# Designing a nanobody against a Nitrospinota AIG2-like protein

The binder covers several beta strands and their neighboring loops on a gamma-glutamylcyclotransferase AIG2-like domain-containing protein from Nitrospinota. The target sequence may be just one domain of that protein. The binder is a 121-residue nanobody, numbered sequentially and not by an antibody scheme.

Target sequence: MANMINFFTYGELMNPKVMEEHGLQYNALFCVSLSAWRLVFNKIPFEENAPPELGLANIVPSQNGLGMMEGVLYEMDERYLPQLDELHRSPKEYQRKTMRFTKHDFTSISGFVYVAREGTTSDNLRPSKAILQKIRSAKKNMQMLYFSRLMNMPTYD

Starting binder: EVQLVESGGGLVQPGGSLTLSCAASGSNIRFATMAWYRQAPGKKRELVAGIMGADYTKYMDSVKGRFTISRDNAKNSVYLQMNSLRAEDTAVYYCTAIALDLESGLNADYWGQGTLVTVSS

Backbone model:
């Protein structure tokens, strides 16, 4: 009695090799868009010894509804949900939310996404070069303009 | 709550033109995914045209070159210019959005009530 879930991701897990490294299997993946939200790197890392300037990926509503973001949506067995929660330290650090996303054929698809909880973010954080490099492999699945903006984000290192 | 209100439908002869309008409230539709769907009697709804982001548009094959989707962000509105209309274009046309609901802060699907387009001699 396997049930499928749709997991939207916008950080390192957009790279299928990172999914594989965690033993997470999926049946399909899609590039999908989410309007009026934007990718930021304002999530305080889980470990106390992380570089103090380092931010993990998060999403926030965009100011005045401007812009859109893209990510990867994985169709996968719900048995992996506890592993996804553990990776995101949910519900303590990230919270699951259900949203509607747009596939490139303009159909909508429902899925869940991890959003940082209140009190776990800071405005002075930046991604590492390593995080951006892992995301680079998702280039094929993204609109070129969005990908270019993502790769040009300032890093702390 | 996000609301979408269509207008501009009506009766038109083959070869004629109509402009459909869709006014949005309860969300800013700038860069939202907006689309026009249509449903003829006894048929499934089908995507006619869509607009996403600044300039990303898509059209069903049978309307390419005849229909144009556009967005006026100042009026928070989307339009469908329909030219060279044919009998097979007869349908109820629905404006749709995948957009941020300003009250909930989450993206969801929204549909208008539809506007009837009839192409007939």

The target's strands present S33 to S35, W37, K97 to K103 and F106 to S108, with the N64 to G67 loop alongside. Of the binder's three variable loops, CDR1 meets that loop and reaches target T102, CDR2 gathers around target F106, and CDR3 lies across the strands. All structures and binding changes here are computed by a model, and none is measured. Each design applies one or two swaps to the running best, initially the starting binder.

1. Benchmarked against the running best, the T33→Q and I51→T variant ranks far lower for predicted binding. Binder T33 in CDR1 hydrogen-bonds to target T102 and rests against both T102 and F106, while binder I51 in CDR2 only grazes F106. The variant has no reliable pose. Glutamine may be too long for the threonine's niche, but the two effects cannot be separated.

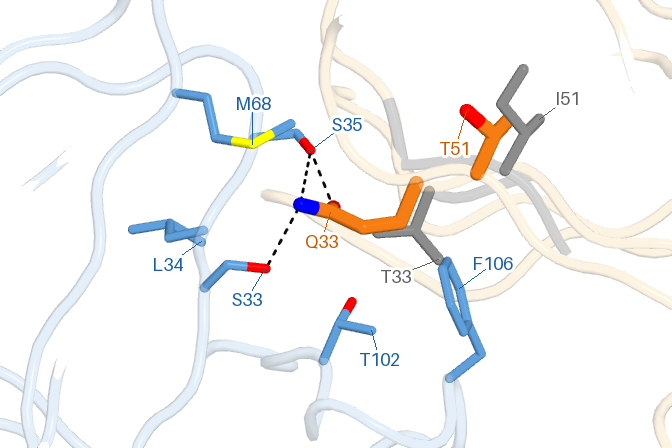
T33→Q and I51→T near target S35, T102 and F106, with old side chains in gray, new ones in orange and target residues in blue. Dashes in these pictures mark polar contacts in a single prediction; the text follows the consensus of the predictions, so the two can differ.

2. M52→I within CDR2 is predicted to disfavor binding. The methionine lies against target T102 and F106, and the isoleucine variant cannot be placed with confidence. Both residues are hydrophobic, so shape is the likelier problem: a shorter chain that branches near the backbone may follow this surface less well than a long, flexible one.

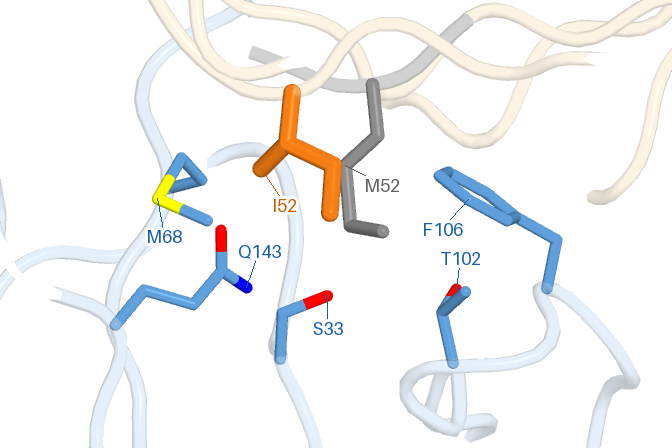
M52→I with target S33, M68, T102 and F106.

3. If we introduce D109→Y in CDR3, we see much looser predicted binding. The aspartate forms a salt bridge with target R100 and a hydrogen bond with target S108. The tyrosine's contacts are uncertain, but a bulky neutral ring cannot supply the charge that pairs with arginine, which plausibly explains the loss.

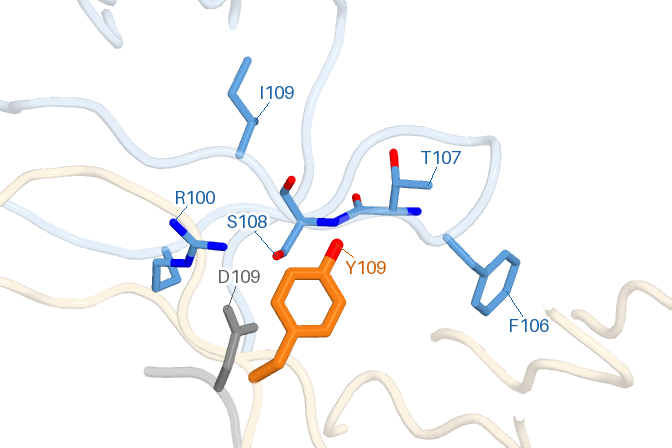
D109→Y laid onto the earlier design's pose, beside target R100 and S108.

4. Against the running best, the G105→Y and N107→A variant ranks lower for modelled binding. In CDR3, G105 just brushes target W37, whereas N107 sits against target L34 and hydrogen-bonds to W37 and the S35 backbone. Alanine cannot make those side-chain bonds. With no dependable pose, however, the added tyrosine could also be responsible.

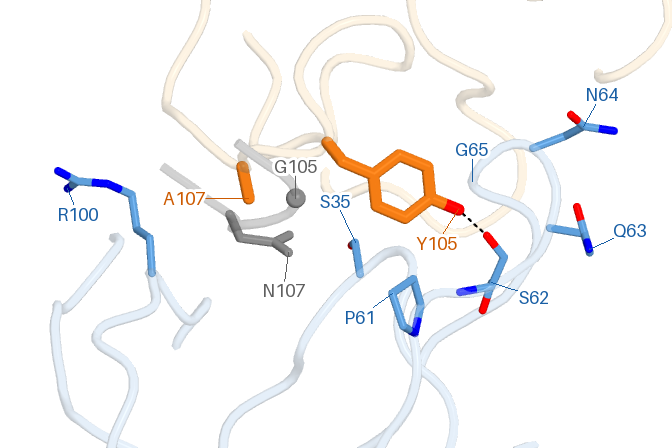
G105→Y and N107→A with target S35, P61 to G65 and R100.

5. G53→V within CDR2 strongly disfavors binding in the model. The glycine makes glancing contact with target M68, and the valine's placement is unresolved. So small a contact does not explain the loss. The position may lack room for a side chain, or need a backbone shape that glycine adopts more easily.

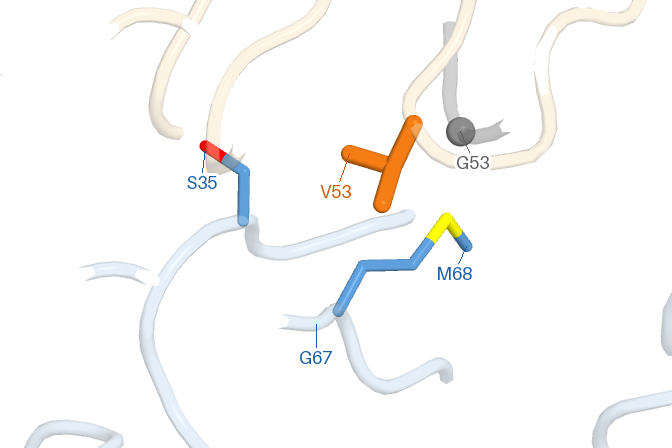
G53→V laid onto the earlier design's pose, near target S35, G67 and M68.

6. With Y56→N in CDR2, we see looser predicted binding. The tyrosine leans on target F106, one aromatic ring against another. No trustworthy pose emerges for the variant, but a small polar amide would probably cover less of that hydrophobic surface.

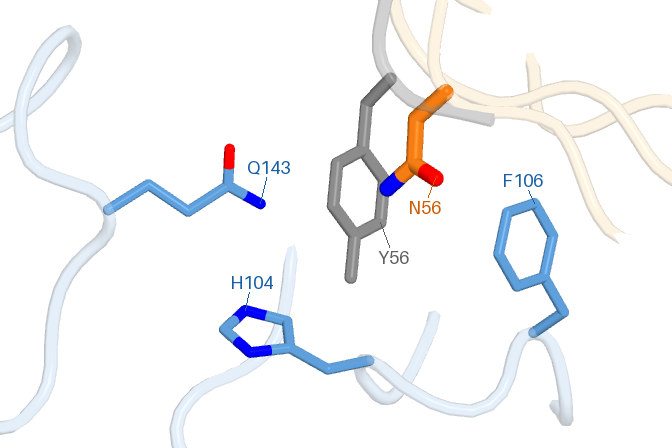
Y56→N with target H104, F106 and Q143.

7. Compared with the running best, the I98→T and L100→F variant ranks lower for predicted binding. These CDR3 residues both touch the target, I98 at T102 and S108, and L100 at A36. Threonine offers less hydrophobic surface and phenylalanine needs more room. Either could spoil the fit, and the new contacts are too uncertain to say which.

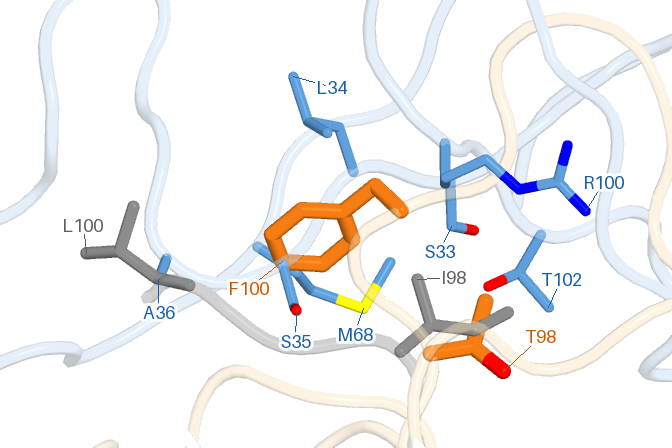
I98→T and L100→F laid onto the earlier design's pose, near target A36, R100 and T102.

8. I51→F in CDR2, together with I98→S in CDR3, is predicted to disfavor binding strongly. Binder I51 has only marginal contact with target F106, while I98 nestles against target T102 and S108. The variant cannot be positioned reliably. A second loss with a small polar residue at 98 suggests that hydrophobic bulk helps there, though neither design isolates it.

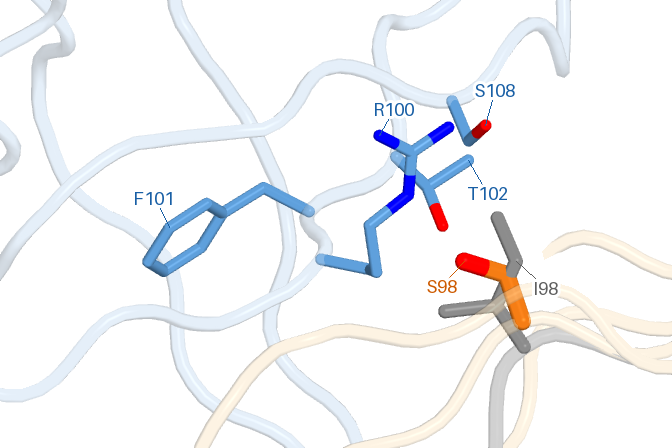
I98→S laid onto the earlier design's pose, with target R100, T102 and S108.

9. If we introduce D109→E in CDR3, we see much tighter predicted binding. Glutamate keeps the salt bridge to target R100 and the hydrogen bond to target S108. Elsewhere, binder N107 gains contact with target M99, while the binder's framework residues Y37 and L47 lose their contacts with target F106. The extra methylene may let the same charge pair form with better geometry as the binder settles differently. This design becomes the running best, and E109 is carried forward.

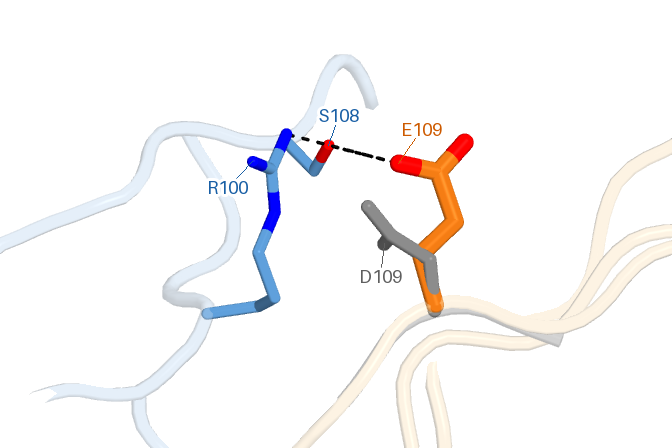
D109→E with target R100 and S108.

10. Benchmarked against the new running best, the L102→Y variant ranks about equally for predicted binding. Neither side chain at this CDR3 position keeps a steady contact with the target, which probably explains the tolerance. The swap is not kept.

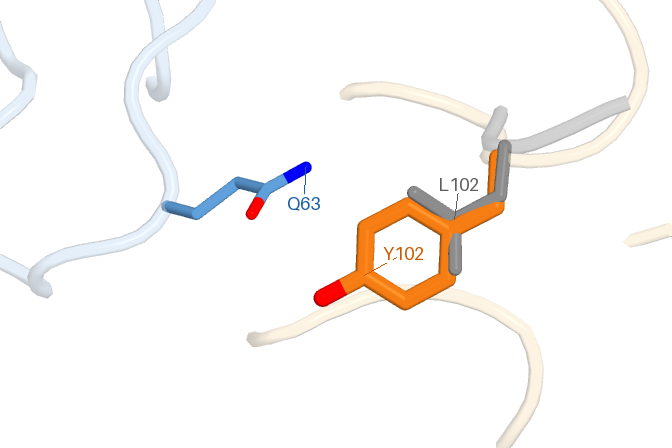
L102→Y with target Q63.

11. R30→I within CDR1 strongly disfavors modelled binding. In the running best the arginine has no persistent target contact, and isoleucine only skims target A36, S62 and G65. The wider interface shifts, however. Binder T33 trades its hydrogen bond to target T102 for one to S35, and binder I98 leaves target T102 and S108. New contacts from binder M52 to target S33 and binder L100 to target P61 apparently do not compensate.

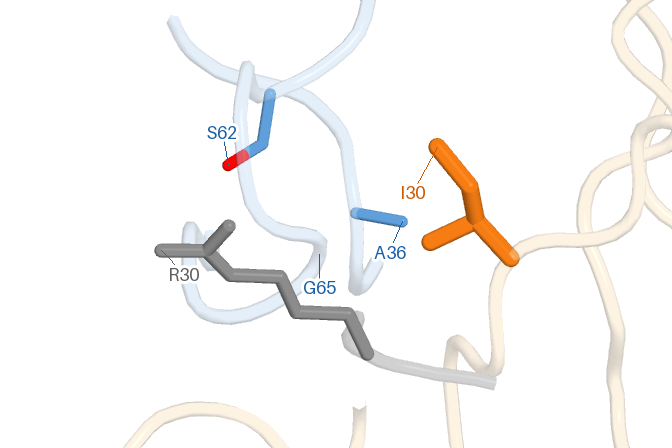
R30→I with the old binder laid onto the new pose, near target A36, S62 and G65.

12. Introducing A99→H in CDR3 gives much looser predicted binding. Alanine lightly touches target S35, whereas histidine lies against target G65 and hydrogen-bonds to its backbone. Binder N28, L47 and M52 also gain contacts. Yet binder T33 loses its hydrogen bond to target T102, binder N107 loses its bond to target S35, and binder I98 parts from target R100. The larger residue seems to gain a hold on the loop at the expense of the strands.

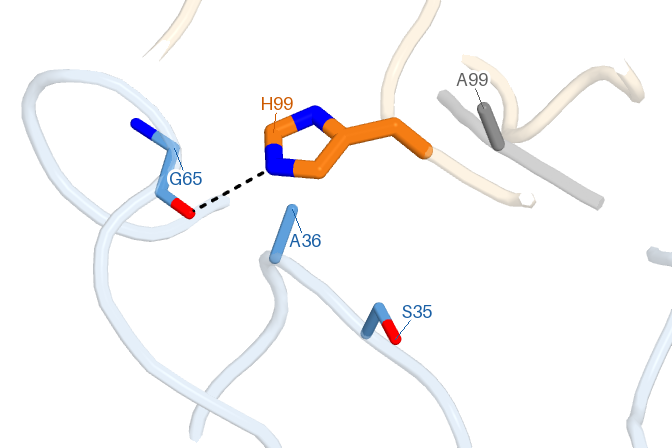
A99→H with target S35, A36 and G65.

13. Set against the running best, the F31→L variant ranks far lower for computed binding. The CDR1 phenylalanine rests on target G65, while leucine rests on G67. Binder M52 and Y56 pick up target H104, and binder L47 regains target F106. Meanwhile binder T33 again loses its bond to target T102, and binder I98 leaves target R100 and T102. The ring may help set how the binder sits on the strands.

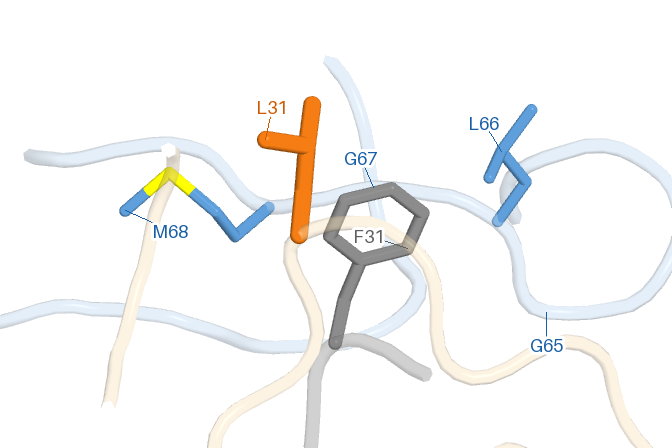
F31→L beside target G65, L66, G67 and M68.

14. G105→E and L106→E within CDR3 are predicted to disfavor binding strongly. The leucine lies against target K97 and M99, and the glycine grazes target W37. Neither glutamate holds a target contact, despite the positive charge of K97, and binder N107 loses its hydrogen bond to target S35. The patch may prefer a nonpolar partner, though either swap could drive the loss.

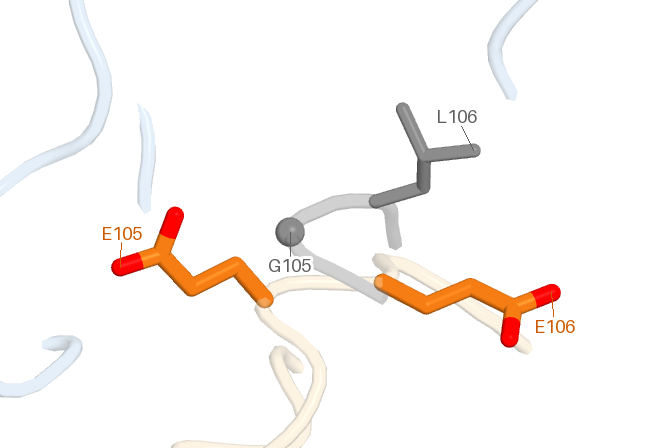
G105→E and L106→E with the old binder laid onto the new pose and no target residue close enough to draw.

15. If we introduce A32→L in CDR1 and I51→F in CDR2, we see much looser predicted binding. The original residues scarcely reach target S35 and F106, respectively, and the variant has no reliable pose, so contacts do not explain the result. Larger side chains might disturb the binder's own packing beneath its loops.

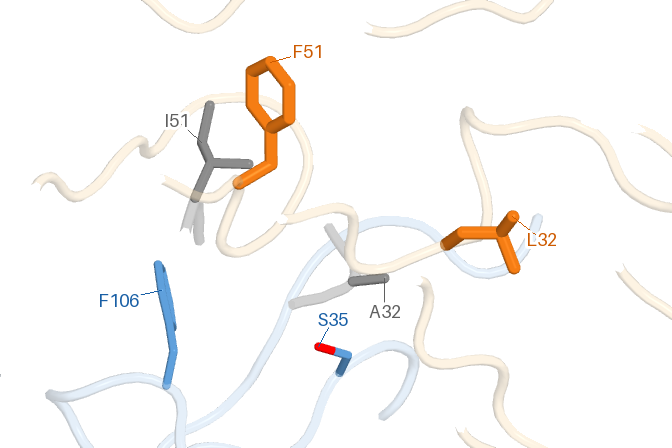
A32→L and I51→F with target S35 and F106.

16. Relative to the running best, the Y56→Q and A99→Y variant ranks far lower for predicted binding. It removes the CDR2 ring that meets target F106 and puts a large ring in CDR3 where alanine brushes target S35. The new contacts are uncertain. The result agrees with the earlier single swaps at both positions, but does not show which matters more.

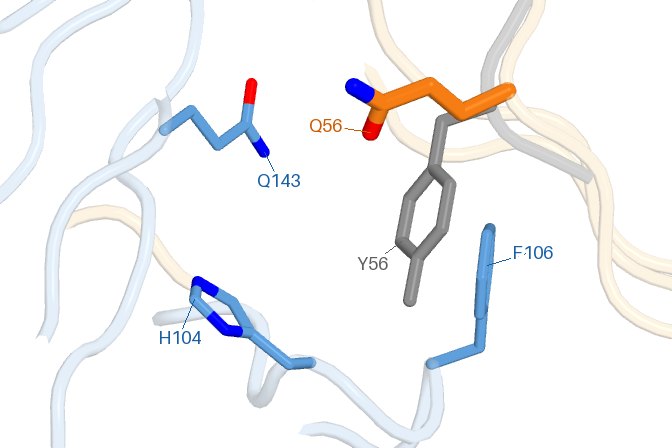
Y56→Q laid onto the earlier design's pose, near target H104, F106 and Q143.

17. M52→K in CDR2, together with A108→S in CDR3, is predicted to favor binding. Lysine keeps the methionine's contact with target F106 but not with T102. Binder residue 108 only grazes target R100 before and after, and binder N107 loses a hydrogen bond to target S35. These contacts do not explain the gain, and neither swap can be credited alone. Lysine's long, unbranched chain may suit F106 as methionine does and isoleucine apparently does not. Both swaps are carried forward.

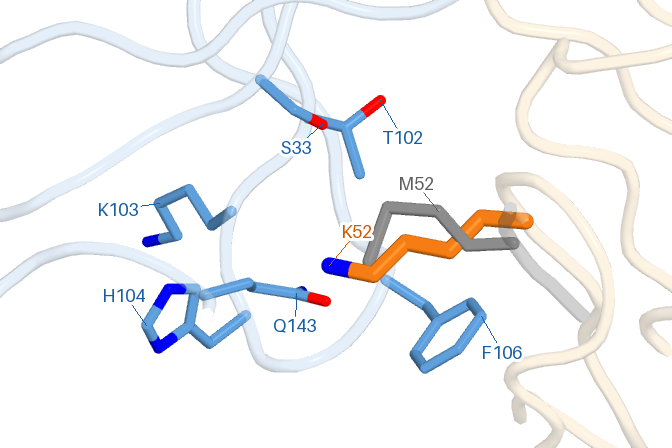
M52→K with target T102, H104, F106 and Q143.

Design 17 is the overall best. It carries M52→K, A108→S and D109→E, ranks far above the starting binder for predicted binding, and has a confidently modelled interface.

Final binder: EVQLVESGGGLVQPGGSLTLSCAASGSNIRFATMAWYRQAPGKKRELVAGIKGADYTKYMDSVKGRFTISRDNAKNSVYLQMNSLRAEDTAVYYCTAIALDLESGLNSEYWGQGTLVTVSS

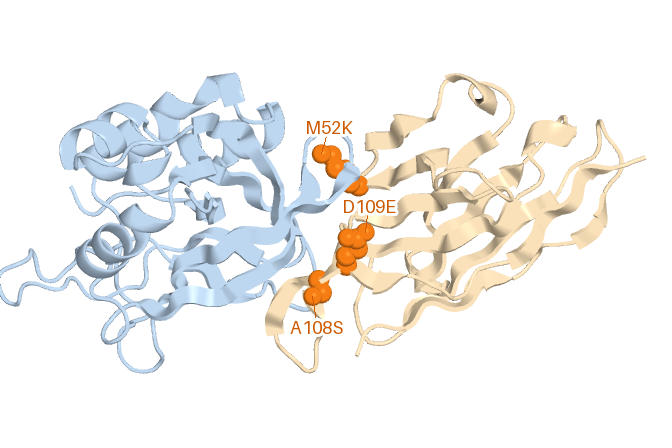
The whole final complex, with the target in pale blue, the binder in pale orange and side chains that differ from the start as orange spheres.

The predictions favor a binder that keeps CDR3 seated on the target's strands. The clearest preference is for an acid at binder position 109, facing target R100 and S108, with glutamate well ahead of aspartate. In the final model, binder N107 supplies an amide that bonds to target W37, and its backbone pairs with that of target R100. It also shows a bond to the target S35 backbone, although the loss seen in design 17 makes the S35 link less certain. Aliphatic residues complete this part of the interface: binder I98 on target R100, T102 and S108, binder L100 on target A36 and W37, and binder L106 on target K97 and M99. Their individual importance is inferred only from contacts and paired swaps.

In CDR1, the predictions favor phenylalanine at 31 against the target loop, arginine over isoleucine at 30, and a threonine at 33 that bonds to target T102. In CDR2, they favor a long, unbranched chain at 52 against target F106, glycine at 53, and tyrosine at 56, which meets F106 in earlier models and target Q143 in the final one. Binder position 102 accepts either leucine or tyrosine.

The predictions argue against bulk at binder positions 53 and 99, tyrosine at 109 and, less certainly, acids at 105 and 106 or replacing I51. They also disfavor gaining peripheral contacts at the cost of those that binder T33 and I98 make with the strands, since each design seen to make that trade is predicted to bind far more weakly.